The target is a DUF1816 domain-containing protein from Pleurocapsales.

Target sequence: MMTIDRSSDSSIDGKYWWVEIVTANPQCIYYFGPFQSSQEAQTMGPGYIEDLQAEGAKEIQASIKYCNPKQLTIFEGESC

Starting antibody Fv, numbered sequentially along each chain: VH: EVQLVESGGGLVQPGGSLRLSCAASGYTFSSYKINWVRQAPGKGLEWMGWINPSSGKTIYADSVKGRFTFSLDTSKSTAYLQMNSLRAEDTAVYYCARSDSSGNLDYWGQGTLVTVSS VL: DIQMTQSPSSLSASVGDRVTITCKASQNIWIILAWYQQKPGKAPKALIYSADTLESGVPYRFSGSGSGTDFTLTISSLQPEDFATYYCQQGLSLPLTFGQGTKVEIK

Predicted complex (target, then binder):
């Protein structure tokens, strides 16, 4: 579904905008992106939430992060 | 033009059953979930759940789980709401509304009234 | 479940007034917030999704703002056709939940 794409490498510090979604049962952290702007992340974010809801994810929390995640899916790990 | 039309409402006794229909037209039926939302007279809106036509997956609100069942006839672009073991507190106008990945209910039917009374 | 609380429950206003309705979520819902308008005897009509994005065909006097837990619907210059009940709705967590409604009445 998602890859880290550096083809438009305009980031000064190697960071990009991401939709971070945290769930329970199981506890997971998902990163969807990368995006060149916070606005692009906001536009795409609701679709990722809907996908997780359809899969039965619980206690969904979403935010936009400007970061460089080491993994796109983290089980019981720490967020960027 | 997108249209949703509910039908099948009426008067039913407590403990009775009723099936509502939501006929959809003007869009690709499988691209949007069908949500059921009800509104008791003079009250606010209560989401009851959705069915996803592309997968058949259903999600029910706790207030109706076990008593109400969503189903589809995709050849007719129609969703159904089967209501069993009806109670007086189920008296409401019942709406169907579609939603997409933005999560909002962008088109609604005009509603059908269900009255549960002795 | 996420509870949505609207303020005020009702208000009276005149044509031309600026009207502000607030909606507070019991938990952070990011921007997954929609606004609906409902006139008596009619189905709700979608106005705004994702907190600030107008549905097609909605007049620009309507605007939405906010993120997290606090959201606002603003009507910049109230028109006669805007007297209705307004509902907010969160879409982040199932079950989807609505605010209790805000009735906007003629003064």
């Amino acid at each position: 579904m998602m890859t880290i794409d550096r083809s438009s490498d305009s980031s000064i510090d190697g960071k990009y905008w991401w939709v971070e979604i945290v769930t329970a049962n199981p506890q997971c952290i998902y990163y969807f992106g990368p995006f060149q702007s916070s606005q692009e992340a906001q536009t795409m974010g609701p679709g990722y939430i809907e996908d997780l809801q359809a899969e039965g994810a619980k206690e969904i929390q979403a935010s936009i992060k400007y970061c460089n995640p080491k993994q796109l899916t983290i089980f019981e790990g720490e967020s960027c | 033009e997108v249209q949703l039309v509910e039908s099948g409402g009426g008067l039913v006794q407590p403990g009775g059953s009723l099936r509502l229909s939501c006929a959809a037209s003007g869009y690709t039926f499988s691209s949007y979930k069908i949500n059921w939302v009800r509104q008791a007279p003079g009250k606010g809106l209560e989401w009851m759940g959705w069915i996803n036509p592309s997968s058949g997956k259903t999600i029910y609100a706790d207030s109706v789980k076990g008593r109400f069942t969503f189903s589809l006839d995709t050849s007719k672009s129609t969703a159904y709401l089967q209501m069993n073991s009806l109670r007086a507190e189920d008296t409401a106008v019942y709406y169907c509304a579609r939603s997409d990945s933005s999560g909002n209910l962008d088109y609604w039917g005009q509603g059908t009234l269900v009255t549960v009374s002795s | 479940d996420i509870q949505m609380t609207q303020s005020p429950s009702s208000l009276s206003a005149s044509v031309g007034d600026r009207v502000t309705i607030t909606c507070k979520a019991s938990q952070n819902i990011w921007i997954i917030l929609a606004w609906y308008q409902q006139k008596p005897g009619k189905a709700p009509k979608a106005l705004i999704y994702s907190a600030d994005t107008l549905e097609s065909g909605v007049p620009y006097r309507f605007s939405g703002s906010g993120s997290g837990t606090d959201f606002t619907l603003t009507i910049s210059s109230l028109q006669p056709e805007d007297f209705a009940t307004y509902y907010c709705q969160q879409g982040l967590s199932l079950p989807l939940t609505f605010g209790q409604g805000t009735k906007v009445e003629i003064k």

All structures and binding outcomes here were computed, and none was measured.

The first round combined heavy-chain K33N + D100A + light-chain I31L, and was predicted to diminish binding. The mutations removed a positive charge from CDR-H1 and a negative one from CDR-H3, and reshaped a hydrophobic side chain in CDR-L1. Neither this variant nor the starting design could be placed on the target with confidence, so there were no contacts to explain the result. The start remained the running best.

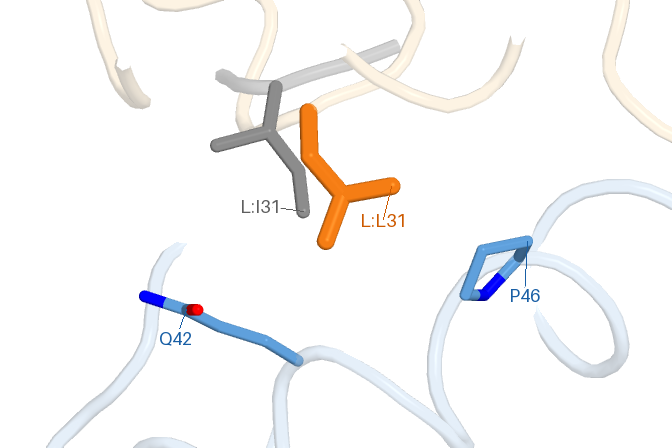
Light-chain I31L near target Gln42 and Pro46, with the old side chain in gray, the new one in orange and target residues in blue. In every panel, a dashed line is a polar contact in that particular model; the discussion ignores those that don't recur across predictions.

Heavy-chain K33V + D100R + light-chain W30D came next, and was also predicted to diminish binding. Here a lysine became hydrophobic, the CDR-H3 charge was reversed, and a large aromatic ring in CDR-L1 gave way to a small acid. The pose was still uncertain, leaving no way to divide the blame, and all three were dropped.

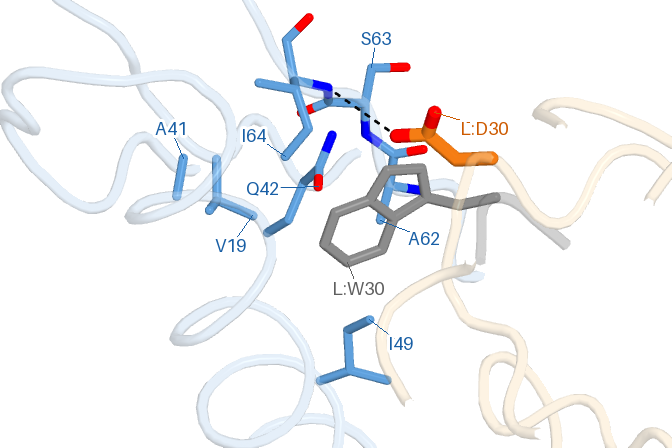
Light-chain W30D with target Val19, Ala41, Gln42, Ile49, Ala62, Ser63 and Ile64.

In round three, light-chain I31T was predicted to boost binding. The antibody now settled into a credible pose, with the new CDR-L1 threonine making both a backbone and a side-chain hydrogen bond to Gln42, on a target helix. Threonine is branched like isoleucine but carries a hydroxyl, which probably suited the glutamine's polar amide better than the purely hydrocarbon isoleucine or leucine could. This design became the running best.

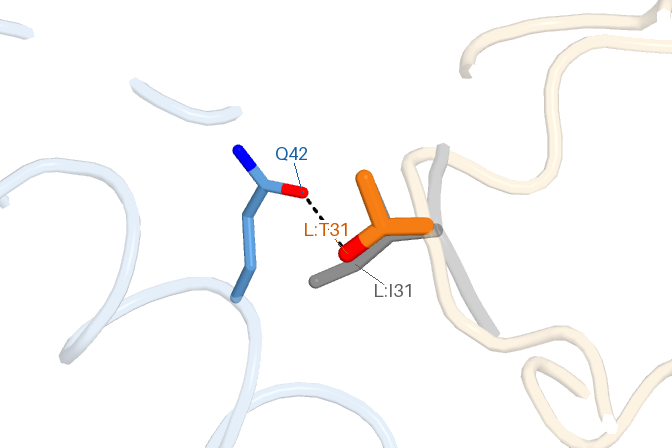
Light-chain I31T beside target Gln42, with the old binder laid onto the new pose.

Round four paired heavy-chain K57R + light-chain L94Y, and the prediction was for sharply diminished binding. Heavy-chain Lys57, in CDR-H2, had made no lasting contact with the target. Light-chain Leu94, in CDR-L3, had rested against target Gln53 and hydrogen-bonded to it through the backbone. With both replaced, the complex no longer had a reliable pose, and the pair was set aside.

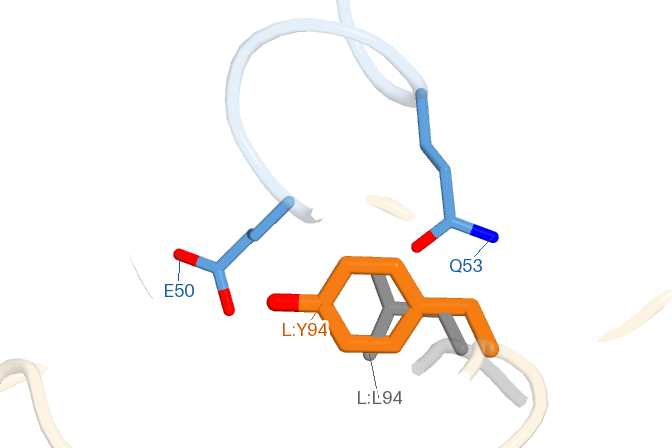
Light-chain L94Y near target Glu50 and Gln53, with the variant laid onto the earlier design's pose.

Light-chain L94Y was then tried alone, and it too was predicted to diminish binding sharply. The pose again became uncertain, so the tyrosine was enough to do the damage without the arginine. A plausible reading is that its long, rigid side chain did not fit where the backbone had to approach target Gln53. Leucine stayed.

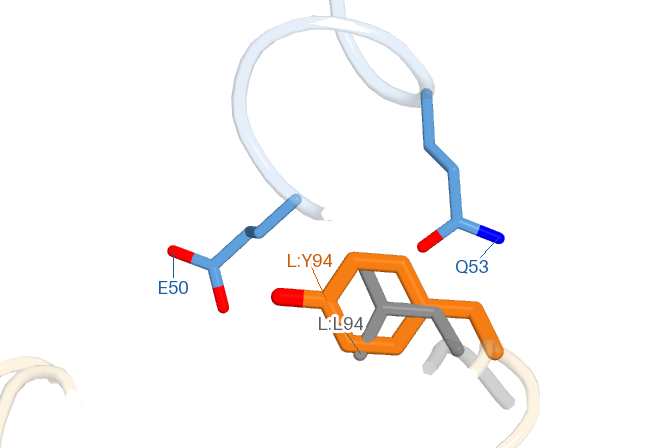
Light-chain L94Y as a single mutation, laid onto the earlier design's pose beside target Glu50 and Gln53.

With heavy-chain I34M in round six, predicted binding was essentially unchanged. Neither isoleucine nor methionine at this CDR-H1 position kept any contact with the target. An exchange of similarly sized hydrophobic residues away from the binding surface might be expected to matter little, and it was not kept.

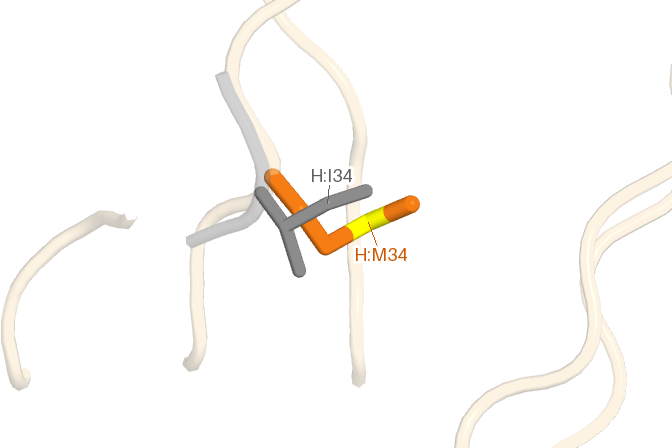
Heavy-chain I34M, with no target residue close enough to be drawn.

Round seven brought heavy-chain S101I + S102F + light-chain L92Y, which was predicted to diminish binding greatly. The two CDR-H3 serines had only grazed the target, Ser101 at Pro46 and Gly47, and Ser102 at Pro46. Light-chain Leu92, in CDR-L3, had packed against target Ile49. All three replacements were larger, and no dependable pose survived. Crowding against the target helix is a reasonable guess, though no single mutation could be held responsible.

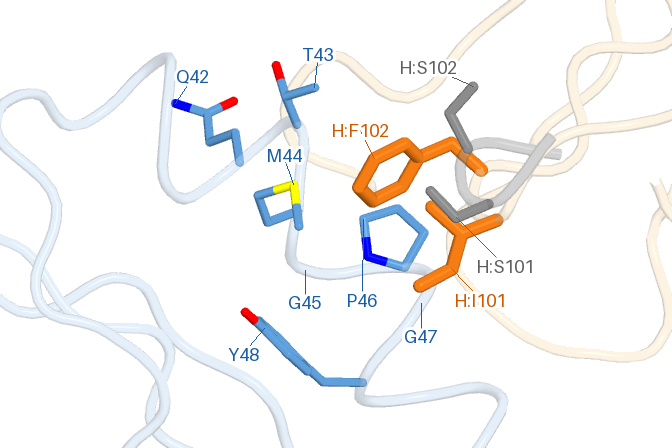
Heavy-chain S101I + S102F laid onto the earlier design's pose, alongside target residues Gln42 through Tyr48.

For light-chain I32V + L92F + S93D, the prediction was again for greatly diminished binding. Light-chain Ile32 in CDR-L1 had leaned on target Gln42 and Pro46, Leu92 on Ile49, and Ser93 had brushed Ile49 and Gln53. The variant could not be confidently placed. It may have lost packing with the shorter valine, crowded the site with phenylalanine, or paid for putting a charge beside hydrophobic Ile49. The running best still carried only light-chain I31T.

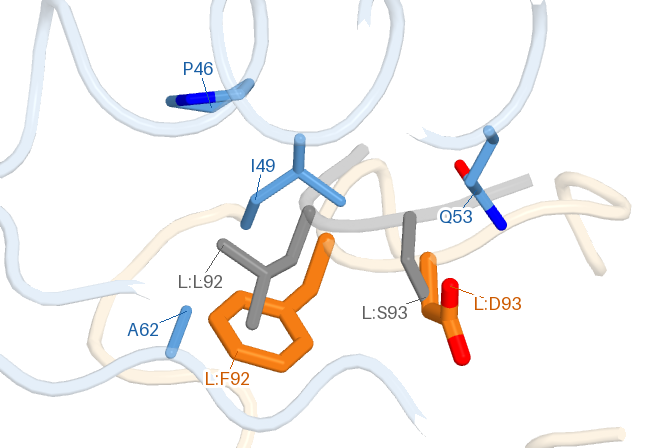
Light-chain L92F + S93D laid onto the earlier design's pose, with target Pro46, Ile49, Gln53 and Ala62.

Round nine tested heavy-chain K57R + S102A + light-chain S93I, which was predicted to boost binding greatly. Heavy-chain Arg57 reached target Ala54, where the lysine had found no steady partner. Heavy-chain Ala102 turned the serine's glancing touch on target Pro46 into real packing. Light-chain Ile93 traded light contact with target Ile49 and Gln53 for packing against Ile60, in a target loop. Each change added contact with a nonpolar residue, which likely helped, although this round could not separate their shares. All three entered the running best.

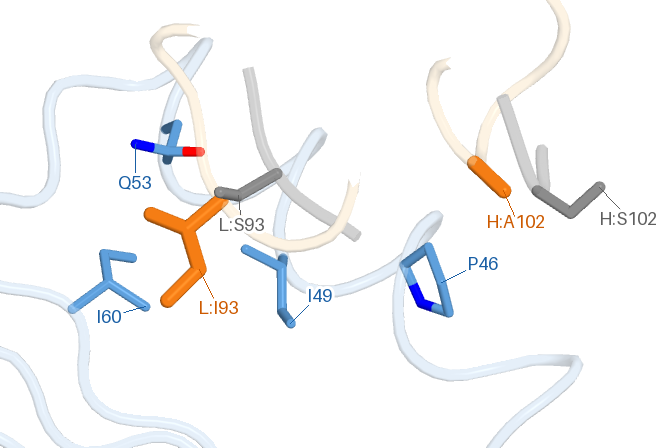
Light-chain S93I and heavy-chain S102A with target Pro46, Ile49, Gln53 and Ile60.

The reversion light-chain I93S followed, and was predicted to diminish binding steeply. Serine lost target Ile60 and went back to skimming Ile49 and Gln53. Elsewhere, heavy-chain Ala102 came off target Pro46, while light-chain Ile32 regained its packing on Gln42. Because the other two mutations from round nine were still present, this showed that light-chain Ile93 mattered in its own right, perhaps by steadying the whole pose. It was retained.

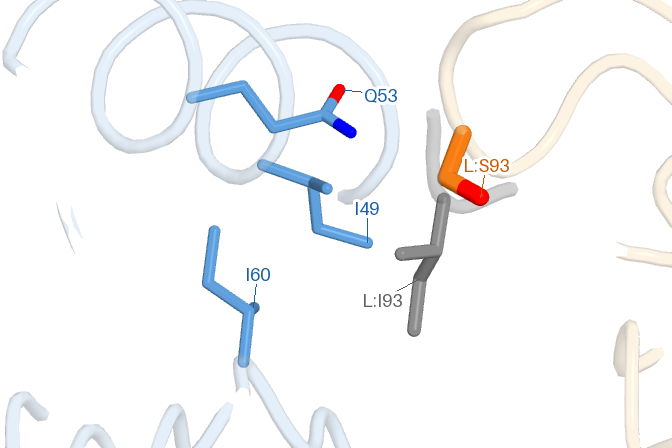
Light-chain I93S with target Ile49, Gln53 and Ile60.

Round eleven made the smaller change light-chain I93V, and it was predicted to diminish binding. Valine, like serine, made only faint contact with target Ile49 and Gln53 and missed Ile60. It is hydrophobic and just one carbon short of isoleucine, so this position seemed to need reach as well as nonpolar character. Isoleucine stayed again.

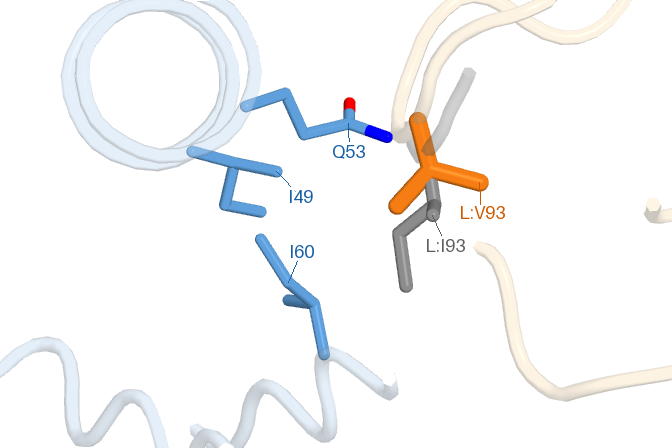
Light-chain I93V with target Ile49, Gln53 and Ile60.

Next was heavy-chain R57H + light-chain L92M, a pair predicted to diminish binding. The shorter histidine lost the arginine's contact with target Ala54 and found nothing in its place, whereas methionine packed on target Ile49 as leucine had. The contacts pointed toward the histidine as the likelier cause, but the two were not tested separately. Neither was carried forward.

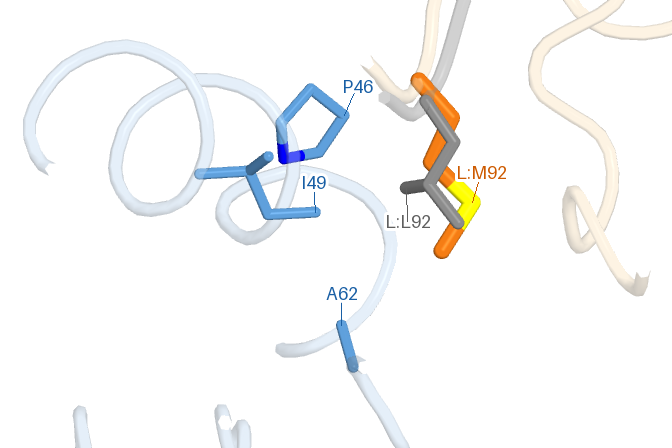
Light-chain L92M with target Pro46, Ile49 and Ala62.

In round thirteen, heavy-chain A102M left predicted binding about where it was. Alanine had packed on target Pro46, and the longer, flexible methionine packed on Thr43 instead. One contact apparently substituted for the other. The position could therefore hold a larger side chain, but gained nothing from this one, and the running best kept alanine.

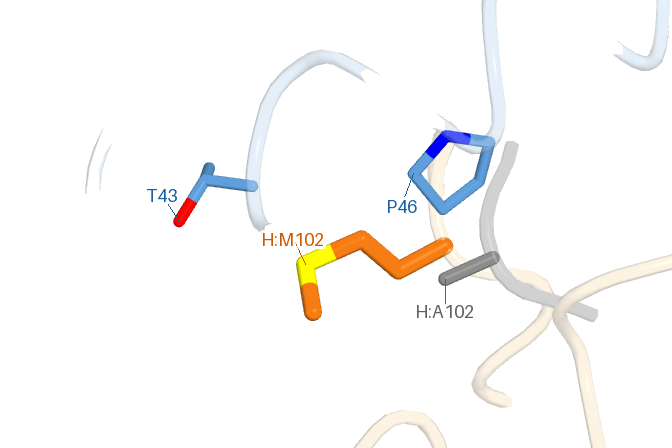
Heavy-chain A102M with target Thr43 and Pro46.

Light-chain L94H made no appreciable difference to predicted binding. Histidine preserved the backbone hydrogen bond to target Gln53, added a side-chain hydrogen bond to it, and packed on Glu50 where leucine had packed on Gln53. Heavy-chain Arg57 also gained a salt bridge to target Asp51. The contacts do not explain why these additions brought no benefit, although polar groups must give up water to pair with each other. This smaller ring was tolerated where tyrosine had not been in an earlier design, but leucine remained.

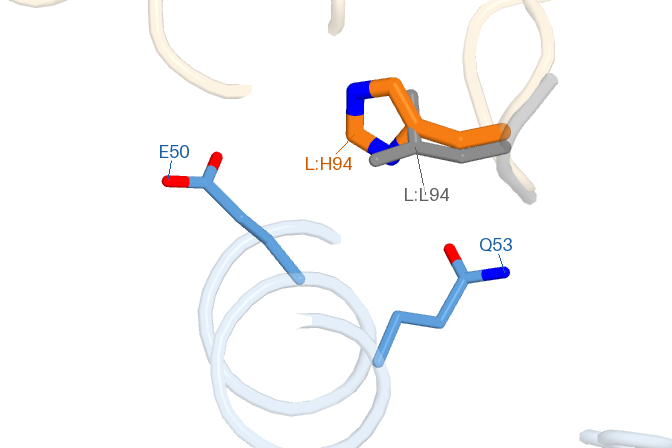
Light-chain L94H with target Glu50 and Gln53.

Round fifteen combined heavy-chain I59T + light-chain I32L and was predicted to boost binding. Light-chain Leu32 packed on target Pro46 just as isoleucine had. In CDR-H2, heavy-chain Thr59 gave up the isoleucine's packing on target Ala54 and only brushed Glu50.

The larger changes were among the neighbors. Heavy-chain Trp50 gained a hydrogen bond to target Glu50, and heavy-chain Arg57 left Ala54 to form salt bridges with Glu50 and Asp51, while heavy-chain Ala102 lost its packing on Pro46. A smaller, more polar residue at heavy-chain position 59 may have let the loop engage this acidic stretch of helix. Both mutations joined the running best.

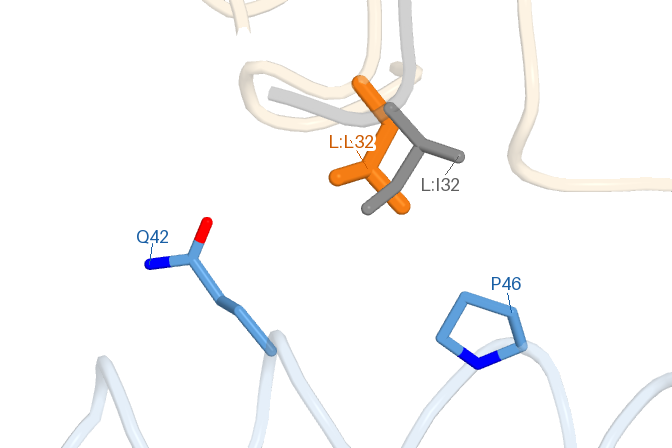
Light-chain I32L with target Gln42 and Pro46.

Heavy-chain T59I reversed one of that pair and was predicted to diminish binding. Isoleucine packed on target Ala54 once more, but heavy-chain Trp50 lost its hydrogen bond to Glu50, and light-chain Gln27 lost one to the backbone of target Ile60. Threonine thus earned its place despite hardly touching the target, probably by permitting a pose in which other residues bonded well. It stayed.

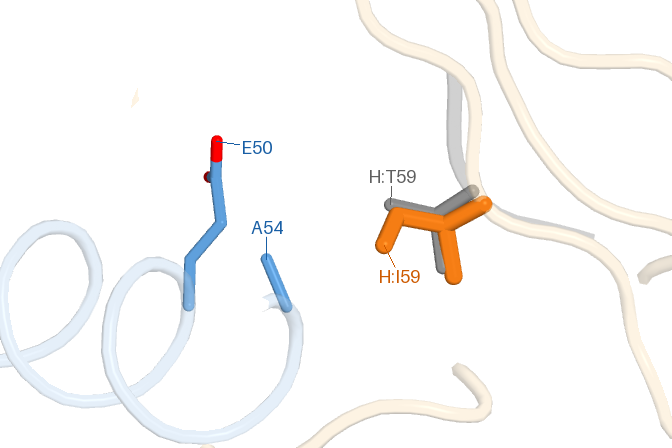
Heavy-chain T59I with target Glu50 and Ala54.

The best design overall was the one from round fifteen, carrying heavy-chain K57R + I59T + S102A + light-chain I31T + I32L + S93I. It was predicted to bind far better than the start, with moderate confidence in the modelled interface.

Final sequence: VH: EVQLVESGGGLVQPGGSLRLSCAASGYTFSSYKINWVRQAPGKGLEWMGWINPSSGRTTYADSVKGRFTFSLDTSKSTAYLQMNSLRAEDTAVYYCARSDSAGNLDYWGQGTLVTVSS VL: DIQMTQSPSSLSASVGDRVTITCKASQNIWTLLAWYQQKPGKAPKALIYSADTLESGVPYRFSGSGSGTDFTLTISSLQPEDFATYYCQQGLILPLTFGQGTKVEIK

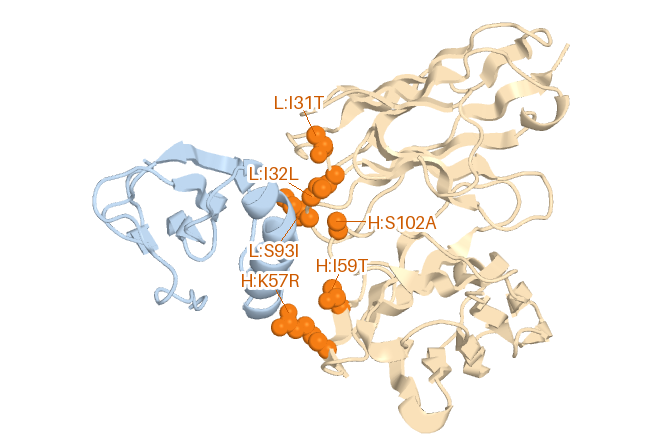
The whole final complex, with the target in pale blue, the binder in pale orange and side chains that differ from the start as orange spheres.

For this target, the predictions favor a binder that covers a largely hydrophobic patch with its light chain and meets the neighboring acids with its heavy chain. Light-chain Trp30 had the broadest footprint, lying against target Val19, Gln42, Gly45, Ala62, Ser63 and Ile64 and hydrogen-bonding to the Ala62 backbone, which suggests keeping a large aromatic there. Medium-sized aliphatic residues suited the rest of the patch: light-chain Leu32 on Pro46, Leu92 on Ile49, and Ile93 spanning Ile49 and Ile60. Hydrogen bonds ran from light-chain Gln27 to the target's Ile60 backbone and from the light-chain Leu94 backbone to Gln53. Threonine was favored at light-chain position 31, although its early bonds to Gln42 were not among the final contacts.

On the heavy chain, the predictions favor long, positively charged side chains and a hydrogen-bond donor. Lys33 and Arg57 both formed salt bridges with target Glu50, Arg57 also reached Asp51, and Trp50 packed on Glu50 and hydrogen-bonded to it. The small, polar Thr59 appeared to support that arrangement.

The clearest things to avoid, by these predictions, are tyrosine at light-chain position 94, a side chain shorter than isoleucine at light-chain position 93, and isoleucine at light-chain position 31 or heavy-chain position 59. Aromatics at light-chain position 92, added bulk at both heavy-chain positions 101 and 102, and replacements of heavy-chain Lys33 or light-chain Trp30 also deserve caution, though they fared poorly only in combination with other mutations.